Engineer: The target is a bacterial deoxyuridine 5'-triphosphate nucleotidohydrolase, and the binder is a nanobody.
Target sequence: MEQKQVKLMDIALARSGDKGNGSNVGVIARSPEIYAFLDKELTAARVADHFSEIALGGVTRYDLPNLNAFNFLLEESLGGGGTETLITDAQGKVHGLALLHMEVNIDESLLSTIKHD
Starting nanobody, the first incumbent: QVQLQESGGGLVQAGGSLRLSCAASGRTSSIYKMGWFRQAPGKEREFVAAIHMKRGSTNYADSVKGRFTISRDNAKNTVYLQMNSLKPEDTAVYYCAANAPENKYVVQRYWGQGTQVTVSS

Predicted structure:
């Protein structure tokens, strides 16, 4: 099977999932087959490494299989708690866009599962 | 599963230098990033510097760029913060931090106990 390097935006959508208690990034796979691929590839460590050049804290991945989606809680690297949460809401949207630039290698056959129209 | 021990804090005059050390023990092979945060009295904890343990890339807060240097010694599982041209506003408790994956769902951050740095004018 041919592997192709793509950006996450080619195979998923990003959403801010923030409810006011931290930076959340939602990732919605463009097909159930892509979801199964990302279940294996889009680990908390992979996301943390993608942001490793900025001062982020821990990362927790939550699965939303009924939506073909994942939600990542990104702990901010700033101390002091709640005041930084307001700034984090804006950063959460920026982190979602930055995550979509992640490059992954995917079986070319999985790209055909994405509905073009 | 990871313990961090800071050392090297103390009292120093403005313009002086200090070198902080942070030694990691426990399950250190999974640590991919280490760094420093600080907290001054009455202020929130703030990022200072970080280093990627494998790639060696560094990142600094704007307030310390050009004065502080983070480095690593992977054989000792230790990171250092060389602090030059110290100012009174650098006075804080400095905390070491490390990031390590626990599983595919979680990357955990670990904290040290902190070391006091006091810069007198």
């Amino acid at each position: 099977m041919e592997q192709k390097q793509v950006k996450l935006m080619d195979i998923a959508l990003a959403r801010s999932g923030d409810k006011g208690n931290g930076s959340n990034v939602g990732v919605i796979a463009r097909s159930p087959e892509i979801y199964a691929f990302l279940d294996k590839e889009l680990t908390a460590a992979r996301v943390a490494d993608h942001f490793s050049e900025i001062a982020l804290g821990g990362v927790t991945r939550y699965d939303l299989p009924n939506l073909n989606a994942f939600n990542f809680l990104l702990e901010e690297s700033l101390g002091g708690g709640g005041t930084e949460t307001l700034i984090t809401d804006a950063q959460g949207k920026v982190h979602g866009l930055a995550l979509l630039h992640m490059e992954v290698n995917i079986d070319e056959s999985l790209l055909s599962t994405i509905k073009h129209d | 599963q990871v313990q961090l021990q800071e050392s090297g804090g103390g009292l120093v005059q403005a313009g002086g230098s200090l070198r902080l050390s942070c030694a990691a023990s426990g399950r250190t092979s999974s640590i991919y990033k280490m760094g420093w945060f600080r907290q001054a009295p009455g202020k929130e904890r703030e990022f200072v510097a970080a280093i990627h343990m494998k790639r060696g890339s560094t990142n600094y807060a704007d307030s310390v760029k050009g004065r502080f240097t983070i480095s690593r010694d992977n054989a000792k599982n230790t990171v250092y913060l060389q602090m030059n041209s110290l100012k009174p506003e650098d006075t804080a408790v400095y905390y070491c931090a490390a990031n390590a994956p626990e599983n595919k769902y979680v990357v955990q951050r670990y904290w040290g106990q902190g070391t006091q740095v006091t810069v007198s004018s």
Every structure and binding effect discussed here is computed; nothing has been measured.

The first variant carries two mutations, K to R at position 33 and K to S at position 104. In CDR1, K33's side chain hydrogen-bonds to the backbone of the target's S52 and rests on that residue. In CDR3, K104 forms a salt bridge with the target's D39, leans on T43, shares a backbone hydrogen bond with A44 and sits near the like-charged R61. True or false: the pair makes the nanobody a weaker binder of the target.

Analyst: True, it is predicted to become weaker, so the incumbent stays. R33 keeps the hydrogen bond to S52's backbone and now rests on L56. S104 keeps T43 and the backbone bond to A44 but loses the salt bridge. Serine has no charge to offer D39, which probably hurts, though the pair can't prove it.

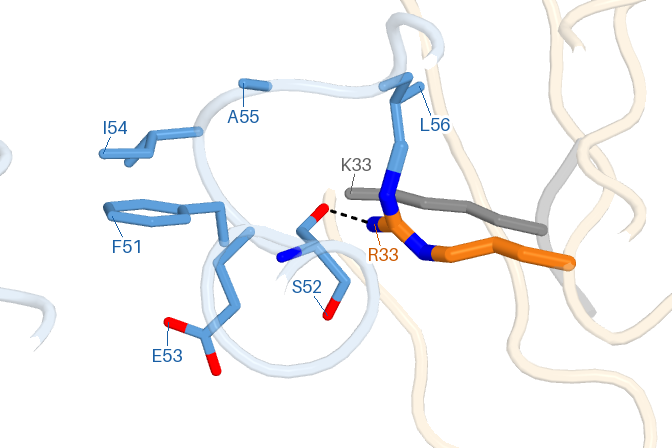
K to R at position 33, near the target's S52 and L56, with the old side chain in gray, the new one in orange and the target in blue. Dashes in these pictures mark polar contacts in a single prediction; the text goes by what most predictions agree on, which may be fewer bonds.

Engineer: Next, Y to S at position 105, in CDR3. Y105 shares a backbone hydrogen bond with the target's R61, and its side chain lies against R61 and D63 and hydrogen-bonds to D63. What happens to binding in this variant?

Analyst: It likely stays put, and the incumbent is kept. S105 gives up D63 entirely but keeps the backbone bond to R61 and some contact with it, while the binder's Y32 gains contact with A48. The surviving backbone bond may be what matters most here.

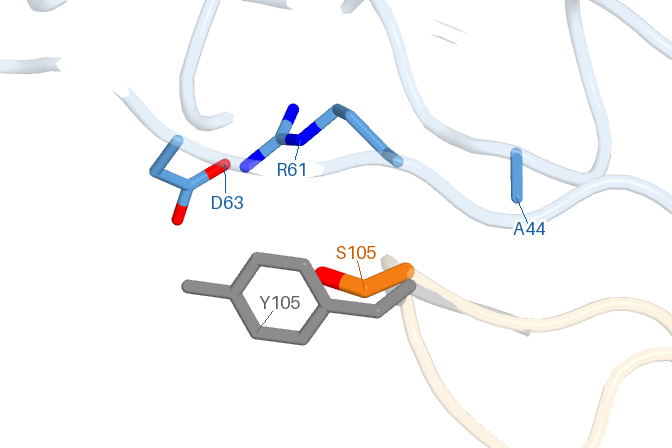
Y to S at position 105, beside the target's A44, R61 and D63.

Engineer: hey, H to R at position 52 with V to L at position 107: good idea or bad idea for binding? H52, in CDR2, hydrogen-bonds to the target's D49. V107, in CDR3, nestles against A44, A45 and A48 and shares a backbone hydrogen bond with V59.

Analyst: Bad idea; predicted binding drops, and the incumbent stands. R52 does form a salt bridge with D49, but the binder's R55 loses its own bridge to that residue. L107 keeps the backbone bond and touches only A45. Perhaps the two arginines compete for one acidic partner, but the larger leucine could also be to blame.

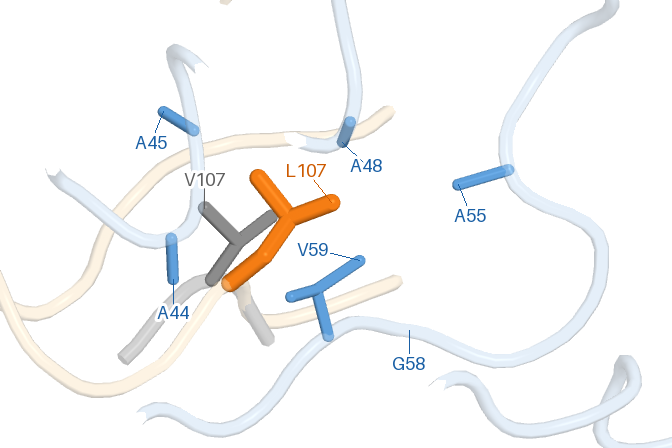
V to L at position 107, facing the target's A44, A45, A48 and V59.

Engineer: Back to position 104, K to Y, together with R to H at position 109. K104 still has its bridge to D39 and its contacts with T43 and A44. R109, also in CDR3, hydrogen-bonds through its side chain to L56's backbone and rests on G57. True or false: this variant is a stronger binder.

Analyst: False; it is predicted to be far weaker, and the incumbent remains. The model no longer settles on a trustworthy pose, so there are no new contacts to read. Tyrosine can't replace lysine's charge opposite D39, a likely part of the trouble, but the histidine may share the blame.

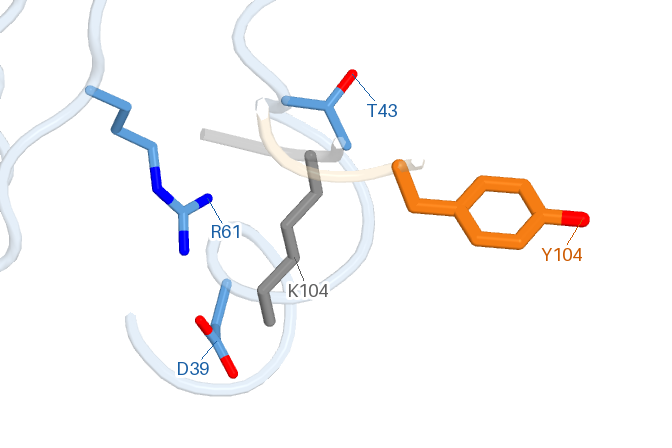
K to Y at position 104, laid onto the earlier design's pose, near the target's D39, T43 and R61.

Engineer: Now N to K at position 99 and R to K at position 109, both in CDR3. N99's side chain hydrogen-bonds to L56's backbone, as R109's does, and R109 also rests on G57. What happens to binding?

Analyst: It likely goes down, so the incumbent holds. K99 reaches the backbones of A55 and G57 and touches L56. K109 touches L56 but loses its hydrogen bond, and the binder's F47 comes to rest on L56. With contacts both gained and lost, the model doesn't clearly explain the drop.

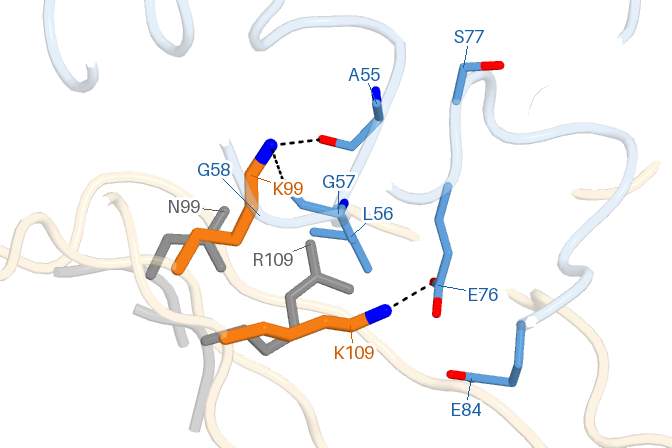
N to K at position 99 and R to K at position 109, around the target's A55, L56 and G57.

Engineer: hey, K to F at position 33, on its own: good idea or bad idea for binding? K33 still holds S52 by its backbone and rests on it.

Analyst: Good idea, predicted affinity rises, and this variant becomes the incumbent. Oddly, F33 only grazes S52 and L56, and the lysine's hydrogen bond is gone. The contacts don't explain the gain.

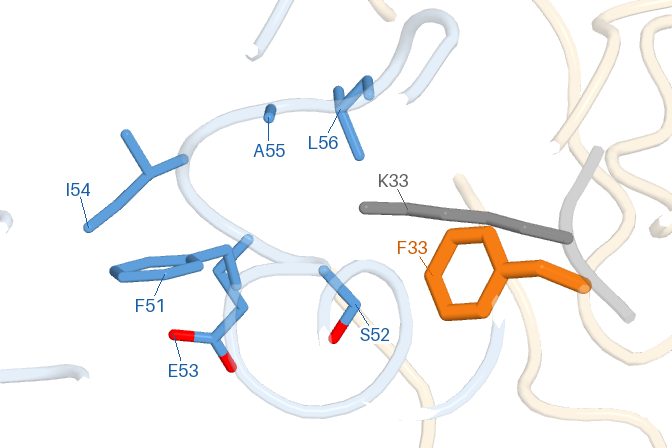
K to F at position 33, near the target's S52 and L56.

Engineer: So F33 is carried forward. On that background, take Y to W at position 105, where Y105 still has its backbone bond to R61, its contact with R61 and D63, and its hydrogen bond to D63. True or false: the mutation makes the nanobody a weaker binder.

Analyst: False; its predicted binding barely shifts, and the incumbent stays. W105 keeps both hydrogen bonds and the contact with R61, though it no longer rests on D63 and the whole pose moves somewhat. Tryptophan is also aromatic and can also hydrogen-bond, which fits the small effect.

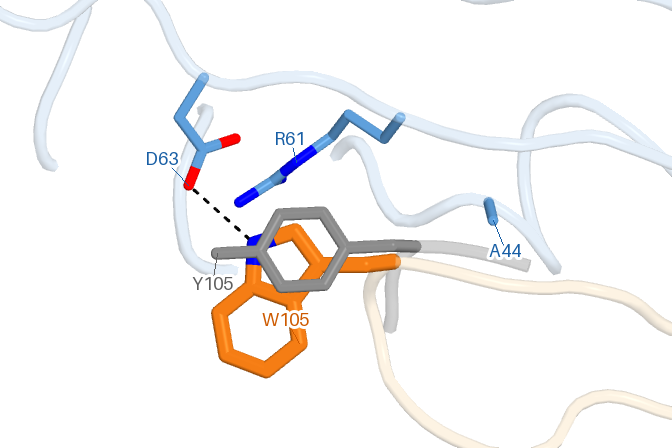
Y to W at position 105, beside the target's A44, R61 and D63.

Engineer: K to G at position 104, alone this time. K104 brings the same salt bridge to D39, contact with T43, backbone bond to A44 and nearness to R61. What happens to binding in this variant?

Analyst: It likely goes down, and the incumbent is unchanged. G104 retains only the backbone bond to A44. The pose shifts, Y32 now touches D49, and R109 hydrogen-bonds to S77, yet these gains don't make up the loss. Glycine has no side chain to answer D39's charge, the likeliest reason, and here no second mutation clouds the result.

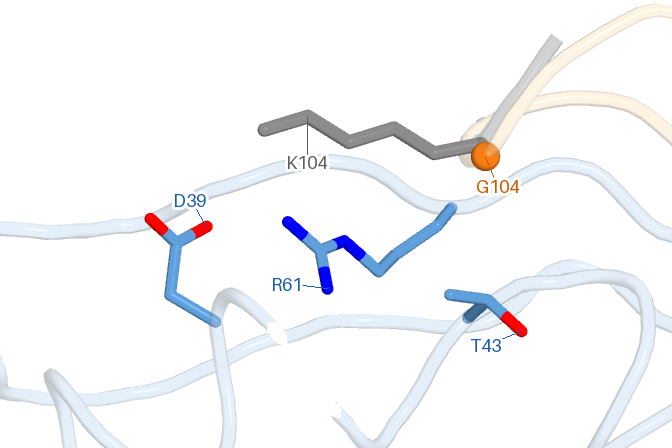
K to G at position 104, near the target's D39, T43 and R61.

Engineer: hey, F to L at position 33 with N to H at position 99: good idea or bad idea for binding? F33 grazes S52 and L56, and N99's side chain hydrogen-bonds to L56's backbone.

Analyst: Bad idea; binding is predicted to drop, so F33 and N99 stay. L33 rests on S52, and H99 swaps its bond to L56's backbone for one to G57's, touching G57 as well. On paper little is lost, so the contacts don't account for the result, nor do they say which mutation matters.

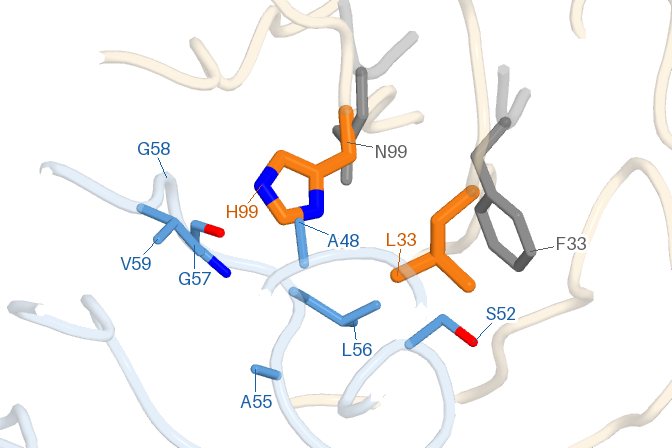
F to L at position 33 and N to H at position 99, around the target's S52, L56 and G57.

Engineer: Y to A at position 32 and K to P at position 104. Y32, in CDR1, rests on the target's A48, and K104 has its usual contacts with D39, T43 and A44. True or false: this variant is a stronger binder.

Analyst: False; it is expected to be much weaker, and the incumbent stays. No reliable pose emerges. Proline is uncharged and stiffens the chain, which may disturb this stretch of CDR3, but the loss of the tyrosine could contribute.

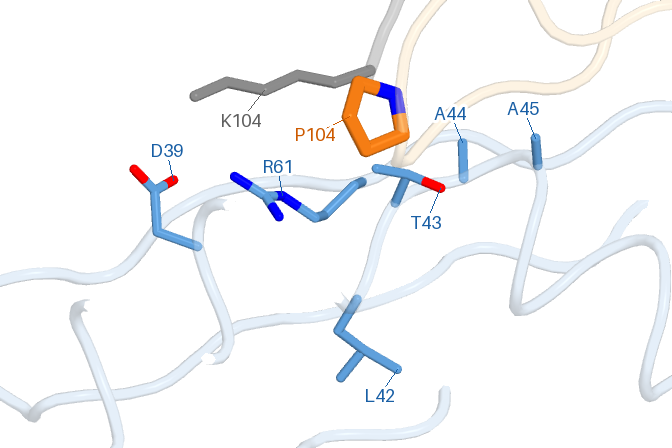
K to P at position 104, laid onto the earlier design's pose, near the target's D39, T43, A44 and R61.

Engineer: R to A at position 55 and K to R at position 104. R55, in CDR2, forms a salt bridge with D49; K104 bridges to D39, touches T43, bonds to A44 through the backbone and sits near R61. What happens to binding?

Analyst: It likely goes down, leaving the incumbent in place. R104 reproduces every contact the lysine made, while A55 has no lasting contact with the target. The missing charge opposite D49 is the likelier cause, though the pair leaves some doubt.

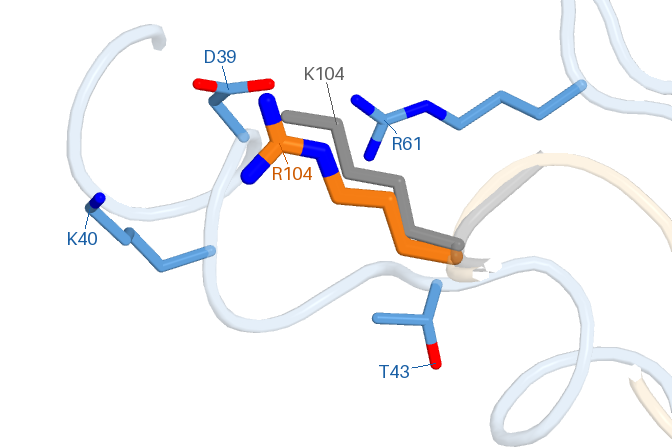
K to R at position 104, near the target's D39, T43 and R61.

Engineer: hey, H to Q at position 52 with V to N at position 107: good idea or bad idea for binding? H52 hydrogen-bonds to D49, and V107 sits against A44, A45 and A48 with its backbone bonded to V59.

Analyst: Bad idea; predicted binding falls sharply, and the incumbent is kept. The model finds no dependable pose. Polar asparagine is a poor match for a patch of alanines, a plausible reason, but glutamine's share is unknown.

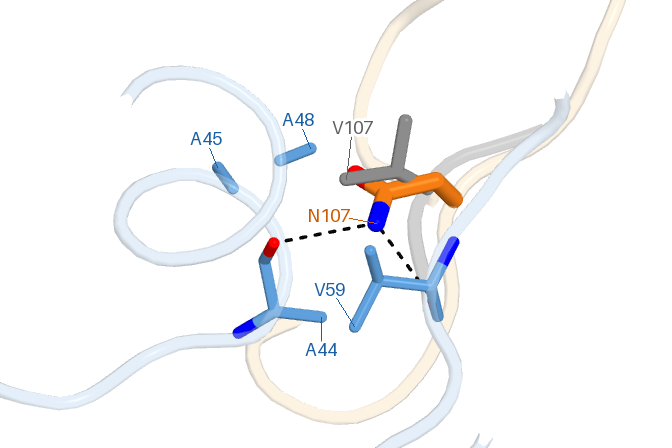
V to N at position 107, facing the target's A44, A45, A48 and V59.

Engineer: R to I at position 55 and V to F at position 106. R55 bridges to D49, while V106, in CDR3, only skims A44, V59 and T60. True or false: this variant is a weaker binder.

Analyst: True, and by a wide margin in the predictions, so the incumbent remains. F106 now rests on T60, but I55 has no steady partner on the target. Isoleucine can't pair with acidic D49, which probably hurts; whether the bulkier phenylalanine also does harm is open.

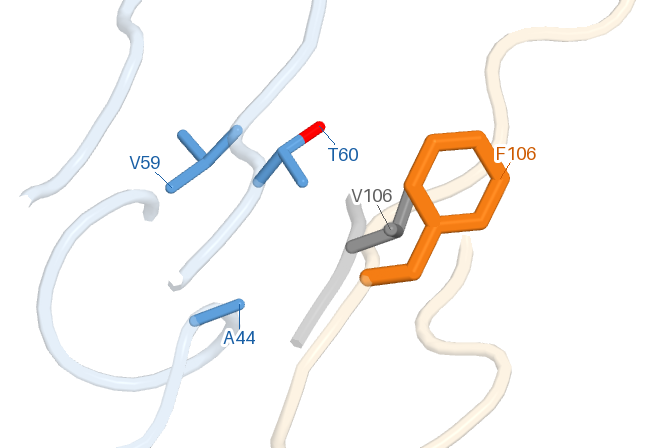
V to F at position 106, near the target's A44, V59 and T60.

Engineer: Y to L at position 32 and Q to K at position 108. Y32 rests on A48; Q108, in CDR3, has no steady contact with the target. What happens to binding in this variant?

Analyst: It likely goes up, and both mutations join F33 in a new incumbent. L32 settles on A45 instead of A48, and K108 just brushes G57. A greasy leucine suits an alanine surface, which may help, but the lysine's part can't be separated.

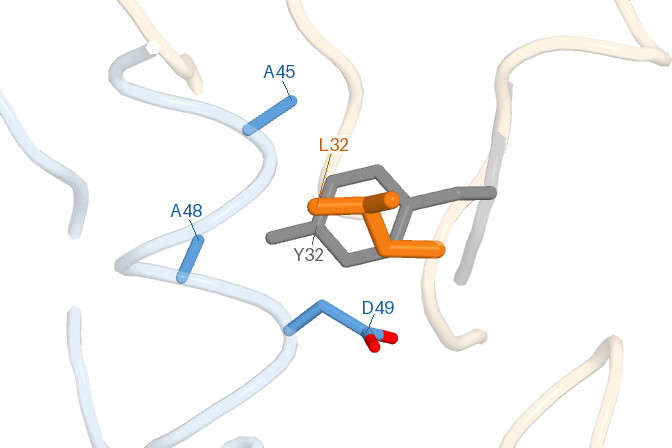
Y to L at position 32, near the target's A45, A48 and D49.

Engineer: hey, Y to S at position 105, retried on this new incumbent: good idea or bad idea for binding? Y105 has its backbone bond to R61, its contact with R61 and D63, and its hydrogen bond to D63.

Analyst: Neither, really. Predicted binding holds steady, and the incumbent keeps its tyrosine. S105 retains only the backbone bond to R61, while the binder's F37 gains contact with L78. Again the side chain seems to add little beyond that backbone bond.

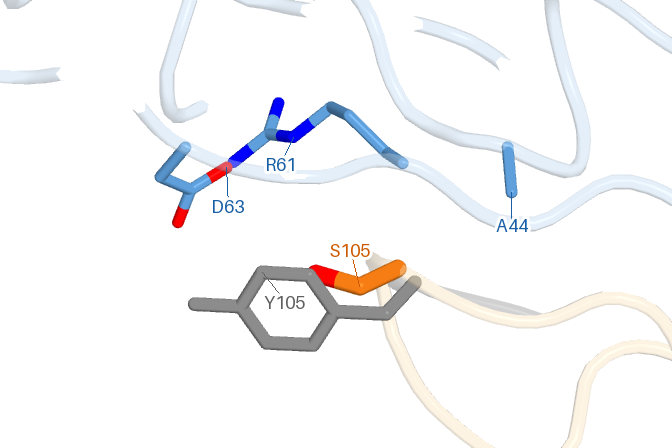
Y to S at position 105 on the later incumbent, beside the target's A44, R61 and D63.

Engineer: F to R at position 33 and P to V at position 101. In this incumbent F33 rests on S52, E53 and I54, and P101, in CDR3, rests on A45. True or false: the pair makes the nanobody a weaker binder.

Analyst: False, it is predicted to become stronger, and it is the new incumbent, still carrying L32 and K108. R33 touches only S52, and V101 stays on A45. F37 gains L56, while R55 loses a hydrogen bond to S52 and N99 loses its bond to L56's backbone. That tally doesn't explain the improvement, and neither mutation can claim it alone.

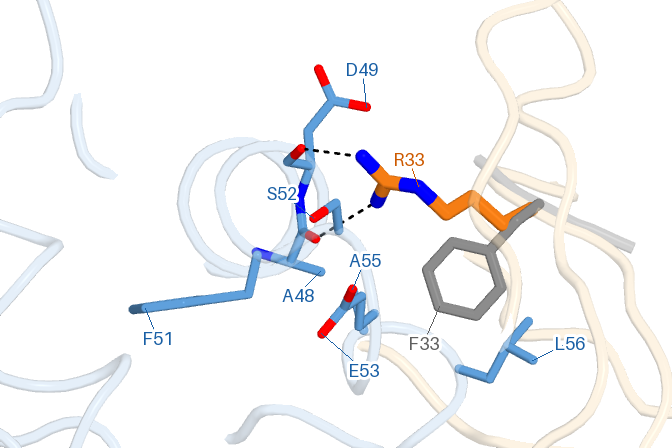
F to R at position 33, near the target's S52, E53 and L56.

Engineer: S to T at position 57, in CDR2, and N to S at position 103, in CDR3. Neither old residue has a steady contact with the target in this incumbent. What happens to binding?

Analyst: It likely stays put, so the incumbent is retained. T57 and S103 don't reach the target either, and the only change is that Y105 regains contact with D63. Small polar swaps away from the contacts would be expected to matter little.

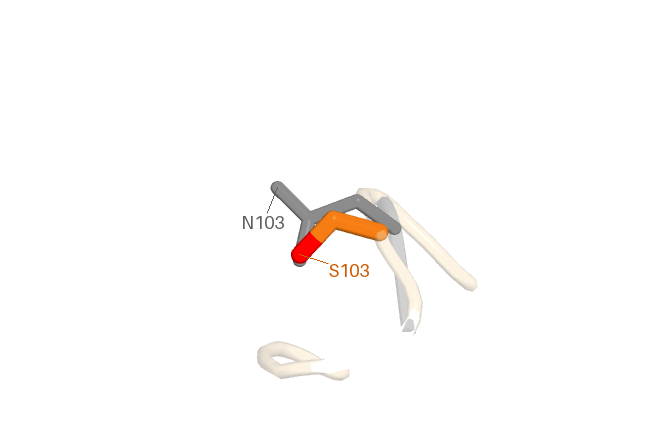
N to S at position 103, with no target residue close enough to be drawn.

Engineer: Which design is best overall?

Analyst: The incumbent with L32, R33, V101 and K108, which is predicted to bind far better than the starting nanobody.
Best design: QVQLQESGGGLVQAGGSLRLSCAASGRTSSILRMGWFRQAPGKEREFVAAIHMKRGSTNYADSVKGRFTISRDNAKNTVYLQMNSLKPEDTAVYYCAANAVENKYVVKRYWGQGTQVTVSS

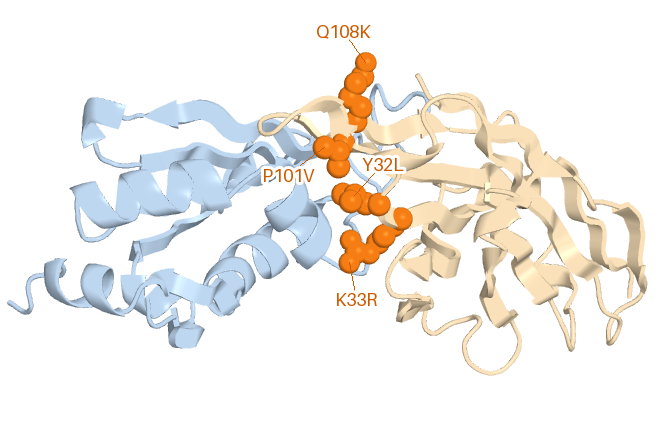
The whole final complex, with the target in pale blue, the binder in pale orange and the changed side chains as orange spheres.

Engineer: So what does this target want from a binder?

Analyst: The predictions favor positive charge in two places. Position 104 should carry lysine, facing D39: glycine alone weakens predicted binding, and serine, tyrosine and proline all sit in losing pairs. Arginine keeps the contacts there, but was tried only alongside the loss of R55. Position 55 should stay arginine, facing D49, since alanine and isoleucine both appear in losing variants.

Against A44, A45 and A48, the predictions favor compact, greasy side chains. Valine at 107 is the safe choice, as leucine and asparagine both come with losses, though always beside a change at H52. Leucine at 32 and valine at 101 belong to winning pairs, so their individual value is unproven.

Around S52 to G57, keep N99 and R109, whose replacements appear only in losing variants. Position 33 gives no simple rule: phenylalanine beats lysine on its own, while arginine appears in one losing pair and one winning pair.

Position 105 is forgiving, since serine and tryptophan both leave predicted binding level while the backbone bond to R61 persists. Above all, avoid stripping the charges that face D39 and D49, putting polar groups against the alanines, or judging a mutation by its number of contacts alone.